User: The target is peptidyl-tRNA hydrolase.

Target sequence: MQENTIVQYILINKEILDKKWPLGSIIAQACHACIAVIAENIDDQIVKEYISAEKINNMHKIILKVDDSNELKKLSSVLDKESLKYKIWIEYPENVLSAVAIKPYYKDTVKDYFKKYQLLRKL

Starting nanobody, numbered sequentially: QLQLVESGGGLVQAGGSLRLSCTASGSADDMGWFRQGPGKEREFVAVIYLFFGGTYYVDSVKGRFTISRDNAKNTLYLQMNSLKSEDTAVYYCAAHRTTGGFKEYWGKGTRVTVSS

This is the structural model for those sequences.
């Protein structure tokens, strides 16, 4: 079993689910955040591997939900303390912290930071 | 830690133009303008994403307002053309920084009054 899987964690702020944003709008938040964090870290070696010709068909993602903006900010502080790269997406005009995407990492090196969050199973 | 100082507000006749400036003491992930009219809640006007330069505007100002940035001067601009009385507001510069934990920064505002 390969424990070297590169994964990208994405967390959707449950507030946009509770406000019943259109499904397309919710999906776009994840897309914005994950593309932005890749673009901002394009020279990172793990990012290069994640999007390489060898692995482009195996871009594993784990999509979770976070309860509210306060919990999202607490997560960002943990990620900063551990020197993990991430991008909070702020959606306009609403000025809402809609999602956070973590830079791709080997799953085993980061998974414990995300164990408390539930999978996004339905919208 | 990030200081934002707005300037360029004033009194202008409808149909006129103003350029607002916001000088930042450092870098951010995005910068933008919000405004608060008399008796109204603060509303989004425009934002520029500093990494890739993309811009976004509220519908009511599209085609009339242009947001831009001079990276060398750490200065954000809002060019406001074809001003209307409903544009009367205090305009606030805002910035978000996500590296080092999420932080939101606001200027003190600059007043724009559009007379009919």
């Amino acid at each position: 079993m390969q424990e070297n899987t590169i994964v990208q964690y994405i967390l959707i702020n449950k507030e946009i689910l509770d406000k019943k944003w259109p499904l397309g709008s919710i999906i776009a938040q994840a897309c914005h955040a994950c593309i932005a964090v890749i673009a901002e870290n394009i020279d990172d070696q793990i990012v290069k591997e994640y999007i390489s010709a060898e692995k482009i068909n195996n871009m594993h993602k784990i999509i979770l939900k976070v309860d509210d903006s306060n919990e999202l900010k607490k997560l960002s502080s943990v990620l900063d303390k551990e020197s993990l790269k991430y991008k909070i997406w702020i959606e306009y005009p609403e000025n809402v912290l809609s999602a956070v995407a973590i830079k791709p990492y080997y799953k085993d090196t980061v998974k414990d930071y995300f164990k408390k969050y539930q999978l996004l199973r339905k919208l | 830690q990030l200081q934002l100082v707005e300037s360029g507000g004033g009194l202008v006749q409808a149909g006129g133009s103003l350029r607002l400036s916001c000088t930042a003491s450092g870098s951010a992930d995005d910068m933008g303008w919000f405004r608060q009219g008399p008796g109204k809640e603060r509303e989004f006007v425009a934002v520029i994403y500093l990494f890739f330069g993309g811009t976004y505007y509220v519908d009511s100002v599209k085609g009339r307002f242009t947001i831009s940035r001079d990276n060398a001067k750490n200065t954000l601009y809002l060019q406001m053309n074809s001003l209307k009385s409903e544009d009367t507001a205090v305009y606030y510069c805002a910035a978000h920084r996500t590296t080092g934990g999420f932080k939101e920064y606001w200027g003190k505002g600059t007043r724009v009054t559009v007379s009919s």

All structures and binding changes here are computational predictions, not measurements.

What happens with the binder changes V to P at position 47, Y to I at position 49 and F to I at position 102?

Expert: They are predicted to destabilize the complex greatly, so the starting design stays the reference. Originally, binder V47 and Y49 rest against target Y92, and binder F102 against target K73, I88, I90 and L97. The variant cannot be placed reliably, leaving the cause unclear.

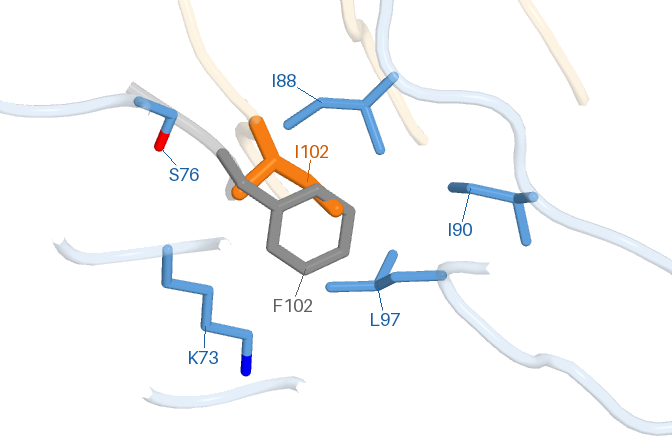
F to I at position 102 (old side chain gray, new orange), with target K73, I88, I90 and L97 in blue. In every panel, a dashed line is a polar contact in that particular model; the description keeps to bonds found in a majority of the models.

User: What about F to H at position 52 with T to S at position 98?

Expert: This pair is predicted to destabilize the complex. Binder F52 had no consistent contact, while T98 met target Y86 and I88. Serine's missing methyl group may cost packing, but no dependable binding arrangement emerges to show it.

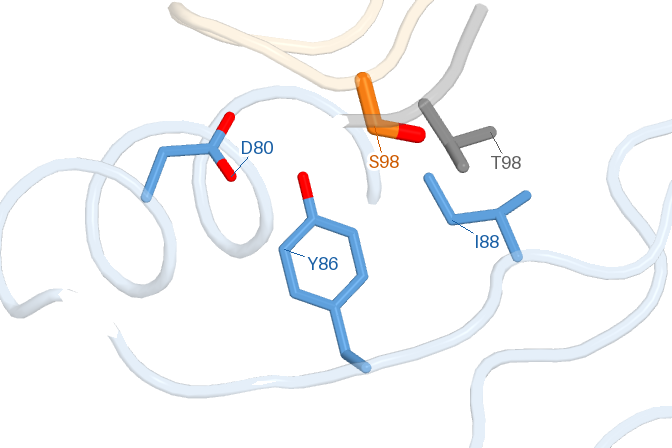
T to S at position 98, with target D80, Y86 and I88.

User: And T to S at position 99 with G to N at position 101?

Expert: A large stabilization is predicted, making this the reference. Binder T99 only grazed target D80, whereas S99 hydrogen-bonds to target E40 and K87. The backbone at 101 keeps its bond to target D80 and adds Y86. Binder T98 also gains a bond to target K87 and backbone pairing with I88, suggesting the whole loop fits that strand better.

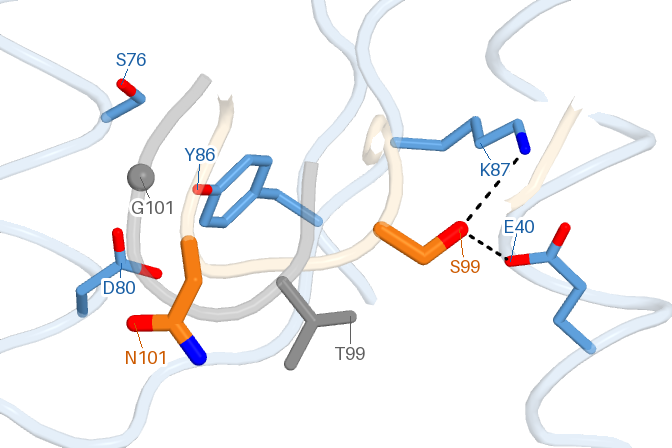
G to N at position 101 and T to S at position 99, with target E40, D80, Y86 and K87.

User: How about F to N at position 51 with E to K at position 104?

Expert: The model predicts strong destabilization. Binder F51 lay against target helix residues A39 and E40, while binder E104 hardly reached target K73. Losing the ring may matter, but the variant's placement is too uncertain to tell.

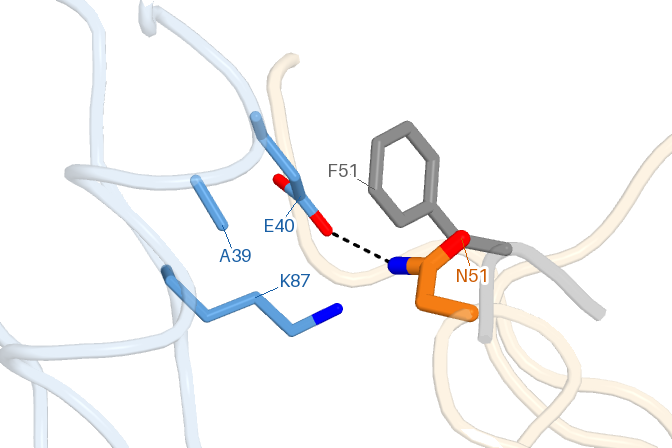
F to N at position 51, with target A39, E40 and K87.

User: What do D to E at position 30 and H to Y at position 96 do?

Expert: They are predicted to stabilize the complex, and both carry forward. Binder E30 keeps the hydrogen bond to target Y92 and, probably through its extra length, forms a salt bridge with K87. Binder Y96 still contacts target I90, but hydrogen-bonds to N95 instead of Y92. Either change could be responsible.

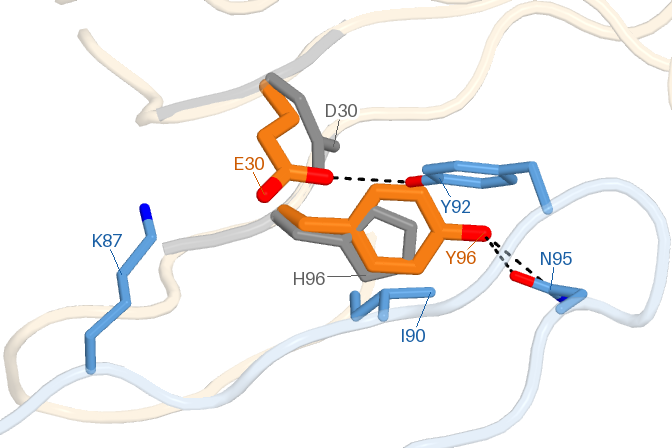
H to Y at position 96 and D to E at position 30, with target K87, I90, Y92 and N95.

User: And Y to V at position 49?

Expert: Destabilization is predicted. Binder Y49 leaned on target Y92, whereas valine makes no lasting contact, probably because it is too short.

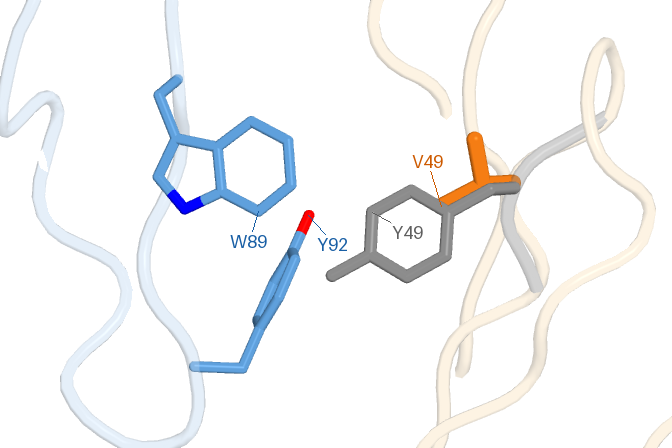
Y to V at position 49, with target W89 and Y92.

User: What of F to R at position 52 with G to V at position 100?

Expert: Together they are predicted to destabilize the complex sharply. Binder F52 sat against target A39, but arginine only skims W89, and position 100 stays peripheral. Binder E30 loses its salt bridge and T98 its packing on target I88, so the disturbance seems to spread.

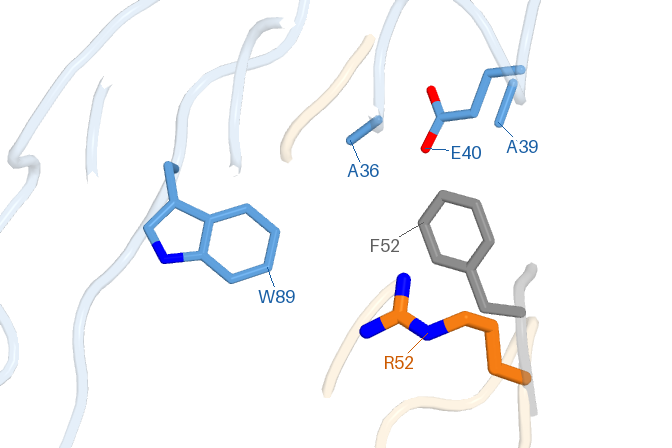
F to R at position 52, with target A36, A39, E40 and W89.

User: How does S to Q at position 99 fare?

Expert: This change alone is predicted to destabilize the complex greatly. Binder S99 hydrogen-bonded to target E40, while glutamine merely brushes E40, Y86 and K87. The site appears to need a short polar group.

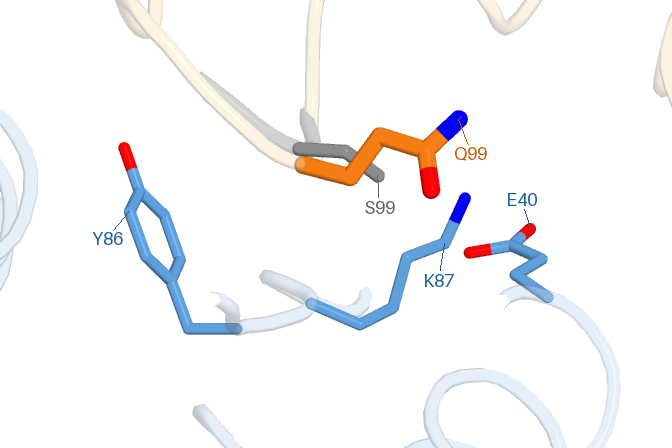
S to Q at position 99, with target E40, Y86 and K87.

User: And E to I at position 30 with F to S at position 52?

Expert: The prediction is a large destabilization. Binder I30 touches target Y92 but cannot make glutamate's hydrogen bond to it or the salt bridge with K87. Binder S52 gives up the ring's contact with target A39.

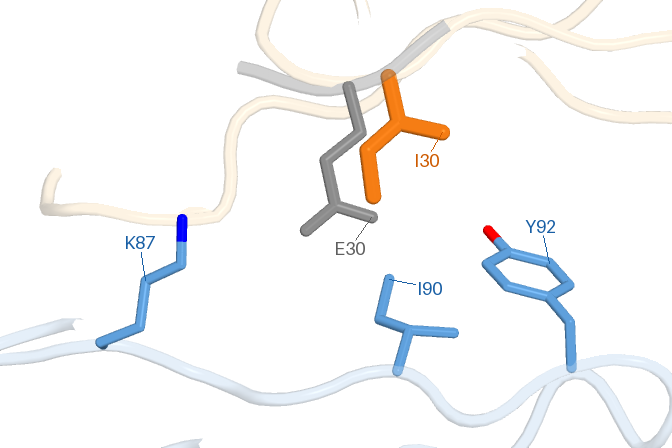
E to I at position 30, with target K87, I90 and Y92.

User: What does Y to R at position 49 do?

Expert: It is predicted to stabilize the complex and joins the reference. Binder Y49 contacted target Y92; arginine lies along both W89 and Y92 and hydrogen-bonds to the I90 backbone. Its long chain and flat, hydrogen-donating tip plausibly suit this aromatic patch.

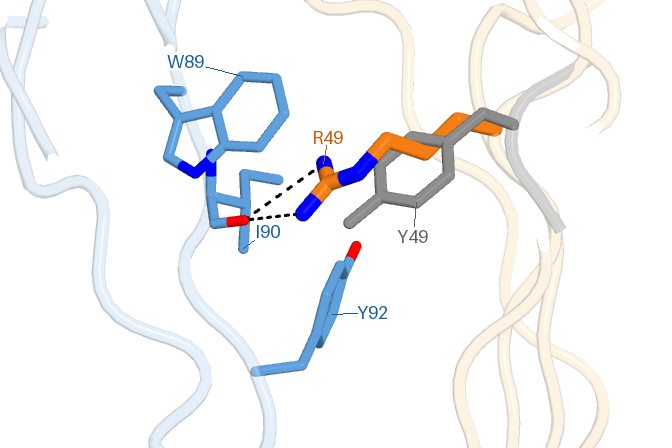
Y to R at position 49, with target W89, I90 and Y92.

User: What about E to L at position 30 with F to R at position 51?

Expert: This trial is predicted to destabilize the complex. Binder L30 swaps polar bonds with target K87 and Y92 for packing on I90 and Y92. Binder R51 retains contact with target E40 but loses A39, and forms no salt bridge despite its charge.

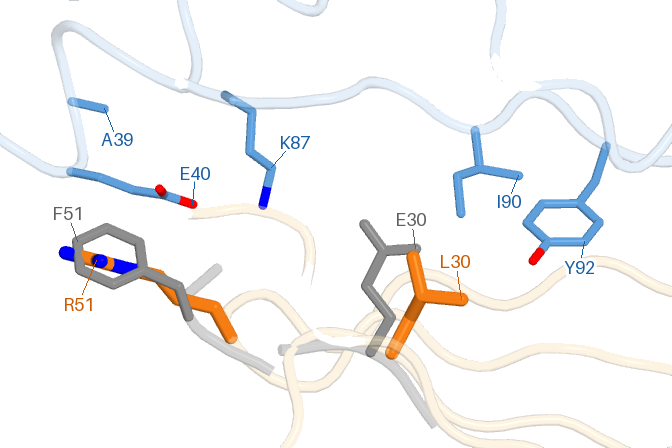
E to L at position 30 and F to R at position 51, with target A39, E40, K87 and Y92.

User: And E to I at position 30, F to I at position 51 and F to Y at position 102?

Expert: These are expected to destabilize the complex. Binder position 30 loses its polar bonds, position 51 loses target A39, and binder D29 comes near the like-charged target E40. A new backbone bond from binder Y102 to target Y86 apparently cannot compensate.

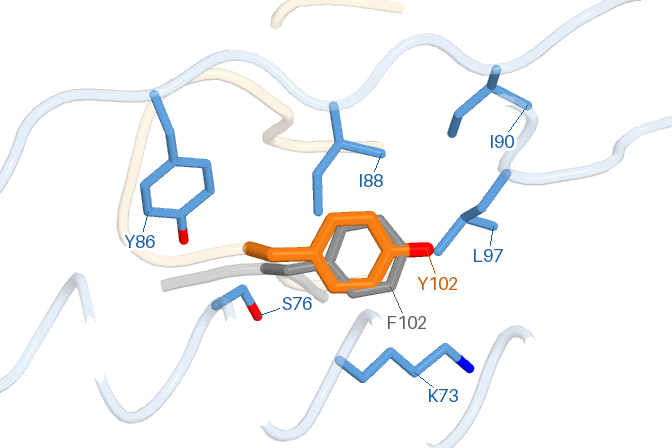
F to Y at position 102, with target K73, Y86, I88 and L97.

User: What comes of Y to V at position 56, Y to F at position 96 and G to S at position 100?

Expert: The trio is predicted to stabilize the complex and becomes the reference. Binder F96 loses the hydrogen bond to target N95 but packs against Y92 as well as I90. Binder V56 keeps target Y92 and releases P93, while binder S100 remains marginal. Nonpolar packing at 96 may help, though this trial does not isolate it.

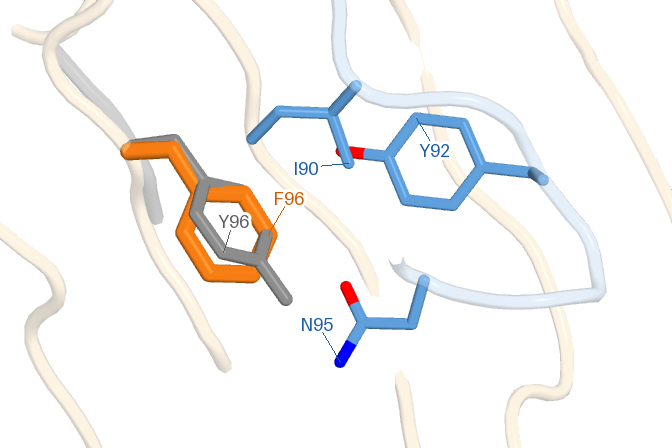
Y to F at position 96, with target I90, Y92 and N95.

User: How about R to Y at position 49 with S to G at position 100?

Expert: These reversions are predicted to destabilize the complex severely. Binder position 49 loses its bond to the target I90 backbone, and binder V56 loses target Y92, although binder E30 gains a salt bridge with target K87. Position 100 makes little contact either way, so losing arginine is the likelier cause.

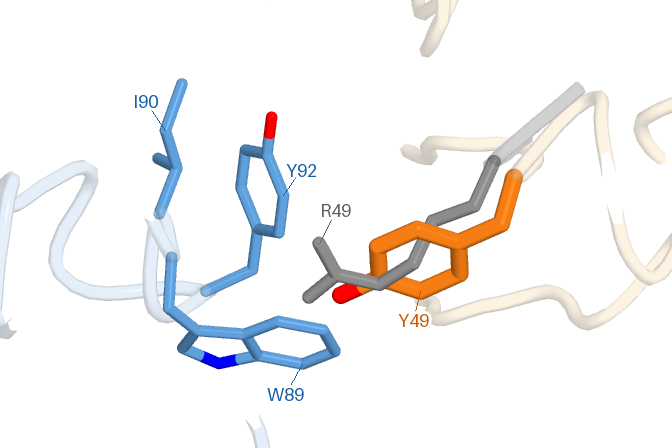
R to Y at position 49, with target W89, I90 and Y92.

User: And T to D at position 98?

Expert: Aspartate is predicted to destabilize the complex. It forms a salt bridge with target K87 and keeps the backbone pairing with I88, but loses threonine's contact with I90. Binder S99 also loses its bond to target K87. These losses seem to outweigh the charge pairing.

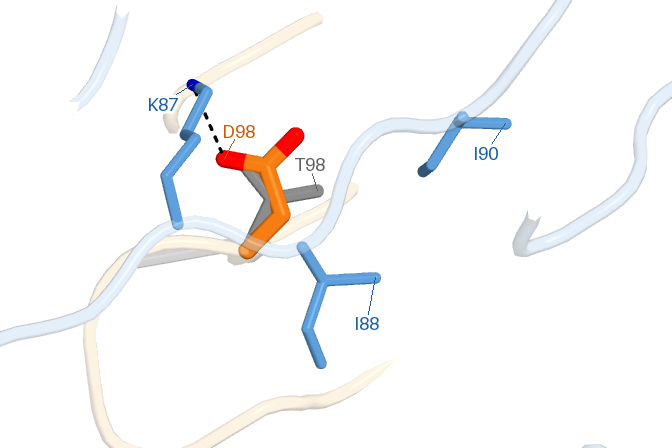
T to D at position 98, with target K87, I88 and I90.

User: What about F to Y at position 96 with F to W at position 102?

Expert: Predicted stability is essentially unchanged, so the reference stays. Binder Y96 trades packing on target Y92 for a bond to N95, binder W102 adds contact with target I90, and binder E30 pairs with target K87. Gains and losses may cancel.

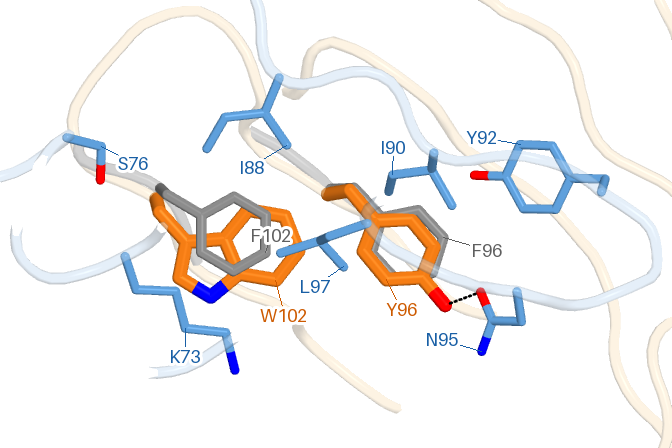
F to W at position 102 and F to Y at position 96, with target I88, I90, Y92 and N95.

User: On this reference, what do E to I at position 30, F to I at position 51 and F to Y at position 102 do?

Expert: Again they are predicted to destabilize the complex. Binder Y102 and S100 gain bonds to target Y86, but binder I30 cannot hydrogen-bond to target Y92. Binder I51 loses its hold on the target helix, and neighboring F52 loses target A36 and A39.

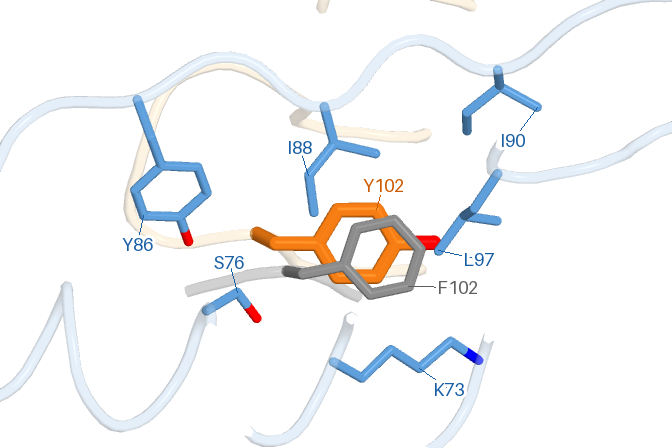
F to Y at position 102, with target K73, Y86, I88 and L97.

User: And D to Q at position 29 with S to N at position 99?

Expert: The pair is predicted to leave stability about the same and is not kept. Binder position 29 only grazes target K87 either way. Binder N99 keeps the bond to target E40 but not K87, perhaps offset by a new backbone bond from binder S100 to target Y86.

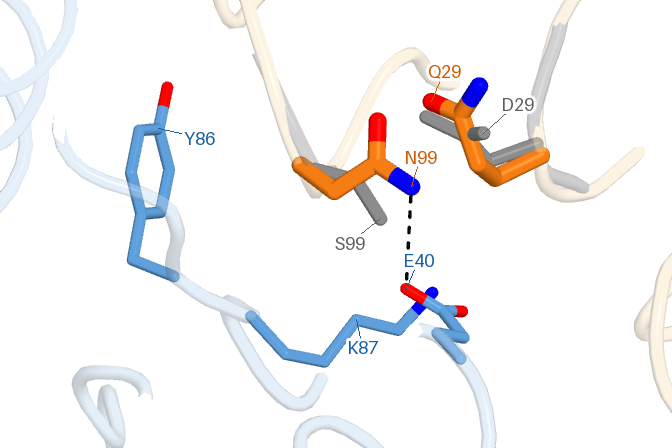
S to N at position 99 and D to Q at position 29, with target E40, Y86 and K87.

User: Which design is best overall, and what does this target want?

Expert: The best carries binder E30, R49, V56, F96, S99, S100 and N101, which together are predicted to stabilize the complex greatly relative to the start.

Final sequence: QLQLVESGGGLVQAGGSLRLSCTASGSADEMGWFRQGPGKEREFVAVIRLFFGGTVYVDSVKGRFTISRDNAKNTLYLQMNSLKSEDTAVYYCAAFRTSSNFKEYWGKGTRVTVSS

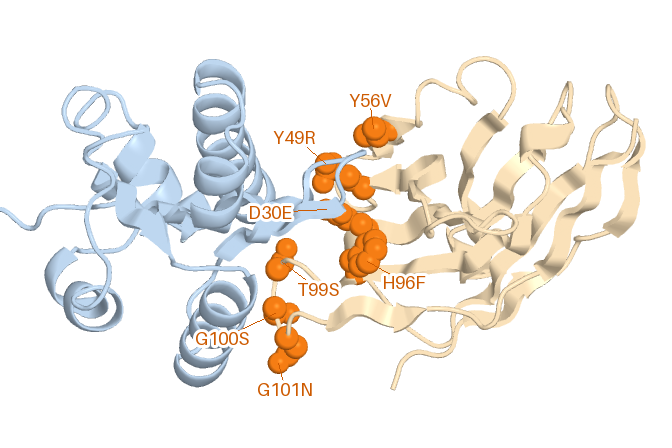
The final complex, target pale blue and binder pale orange, with side chains that differ from the start as orange spheres.

The predictions favor a binder loop fitted along the target strand from Y86 to I90: binder T98 pairing with target I88, a short polar residue at 99 reaching target E40, and the binder N101 backbone bonding to target D80 and Y86. Around target W89, I90 and Y92, they favor arginine at binder position 49, glutamate at 30 and an aromatic ring at 96. Binder phenylalanines at 51 and 52 cover the target helix near A39, and a ring at 102 covers target K73, I88 and L97.

They disfavor valine at 49, aspartate at 98 and glutamine at 99. Nonpolar residues at 30 and replacements for binder F51 or F52 also fare poorly, though these appear only alongside other changes.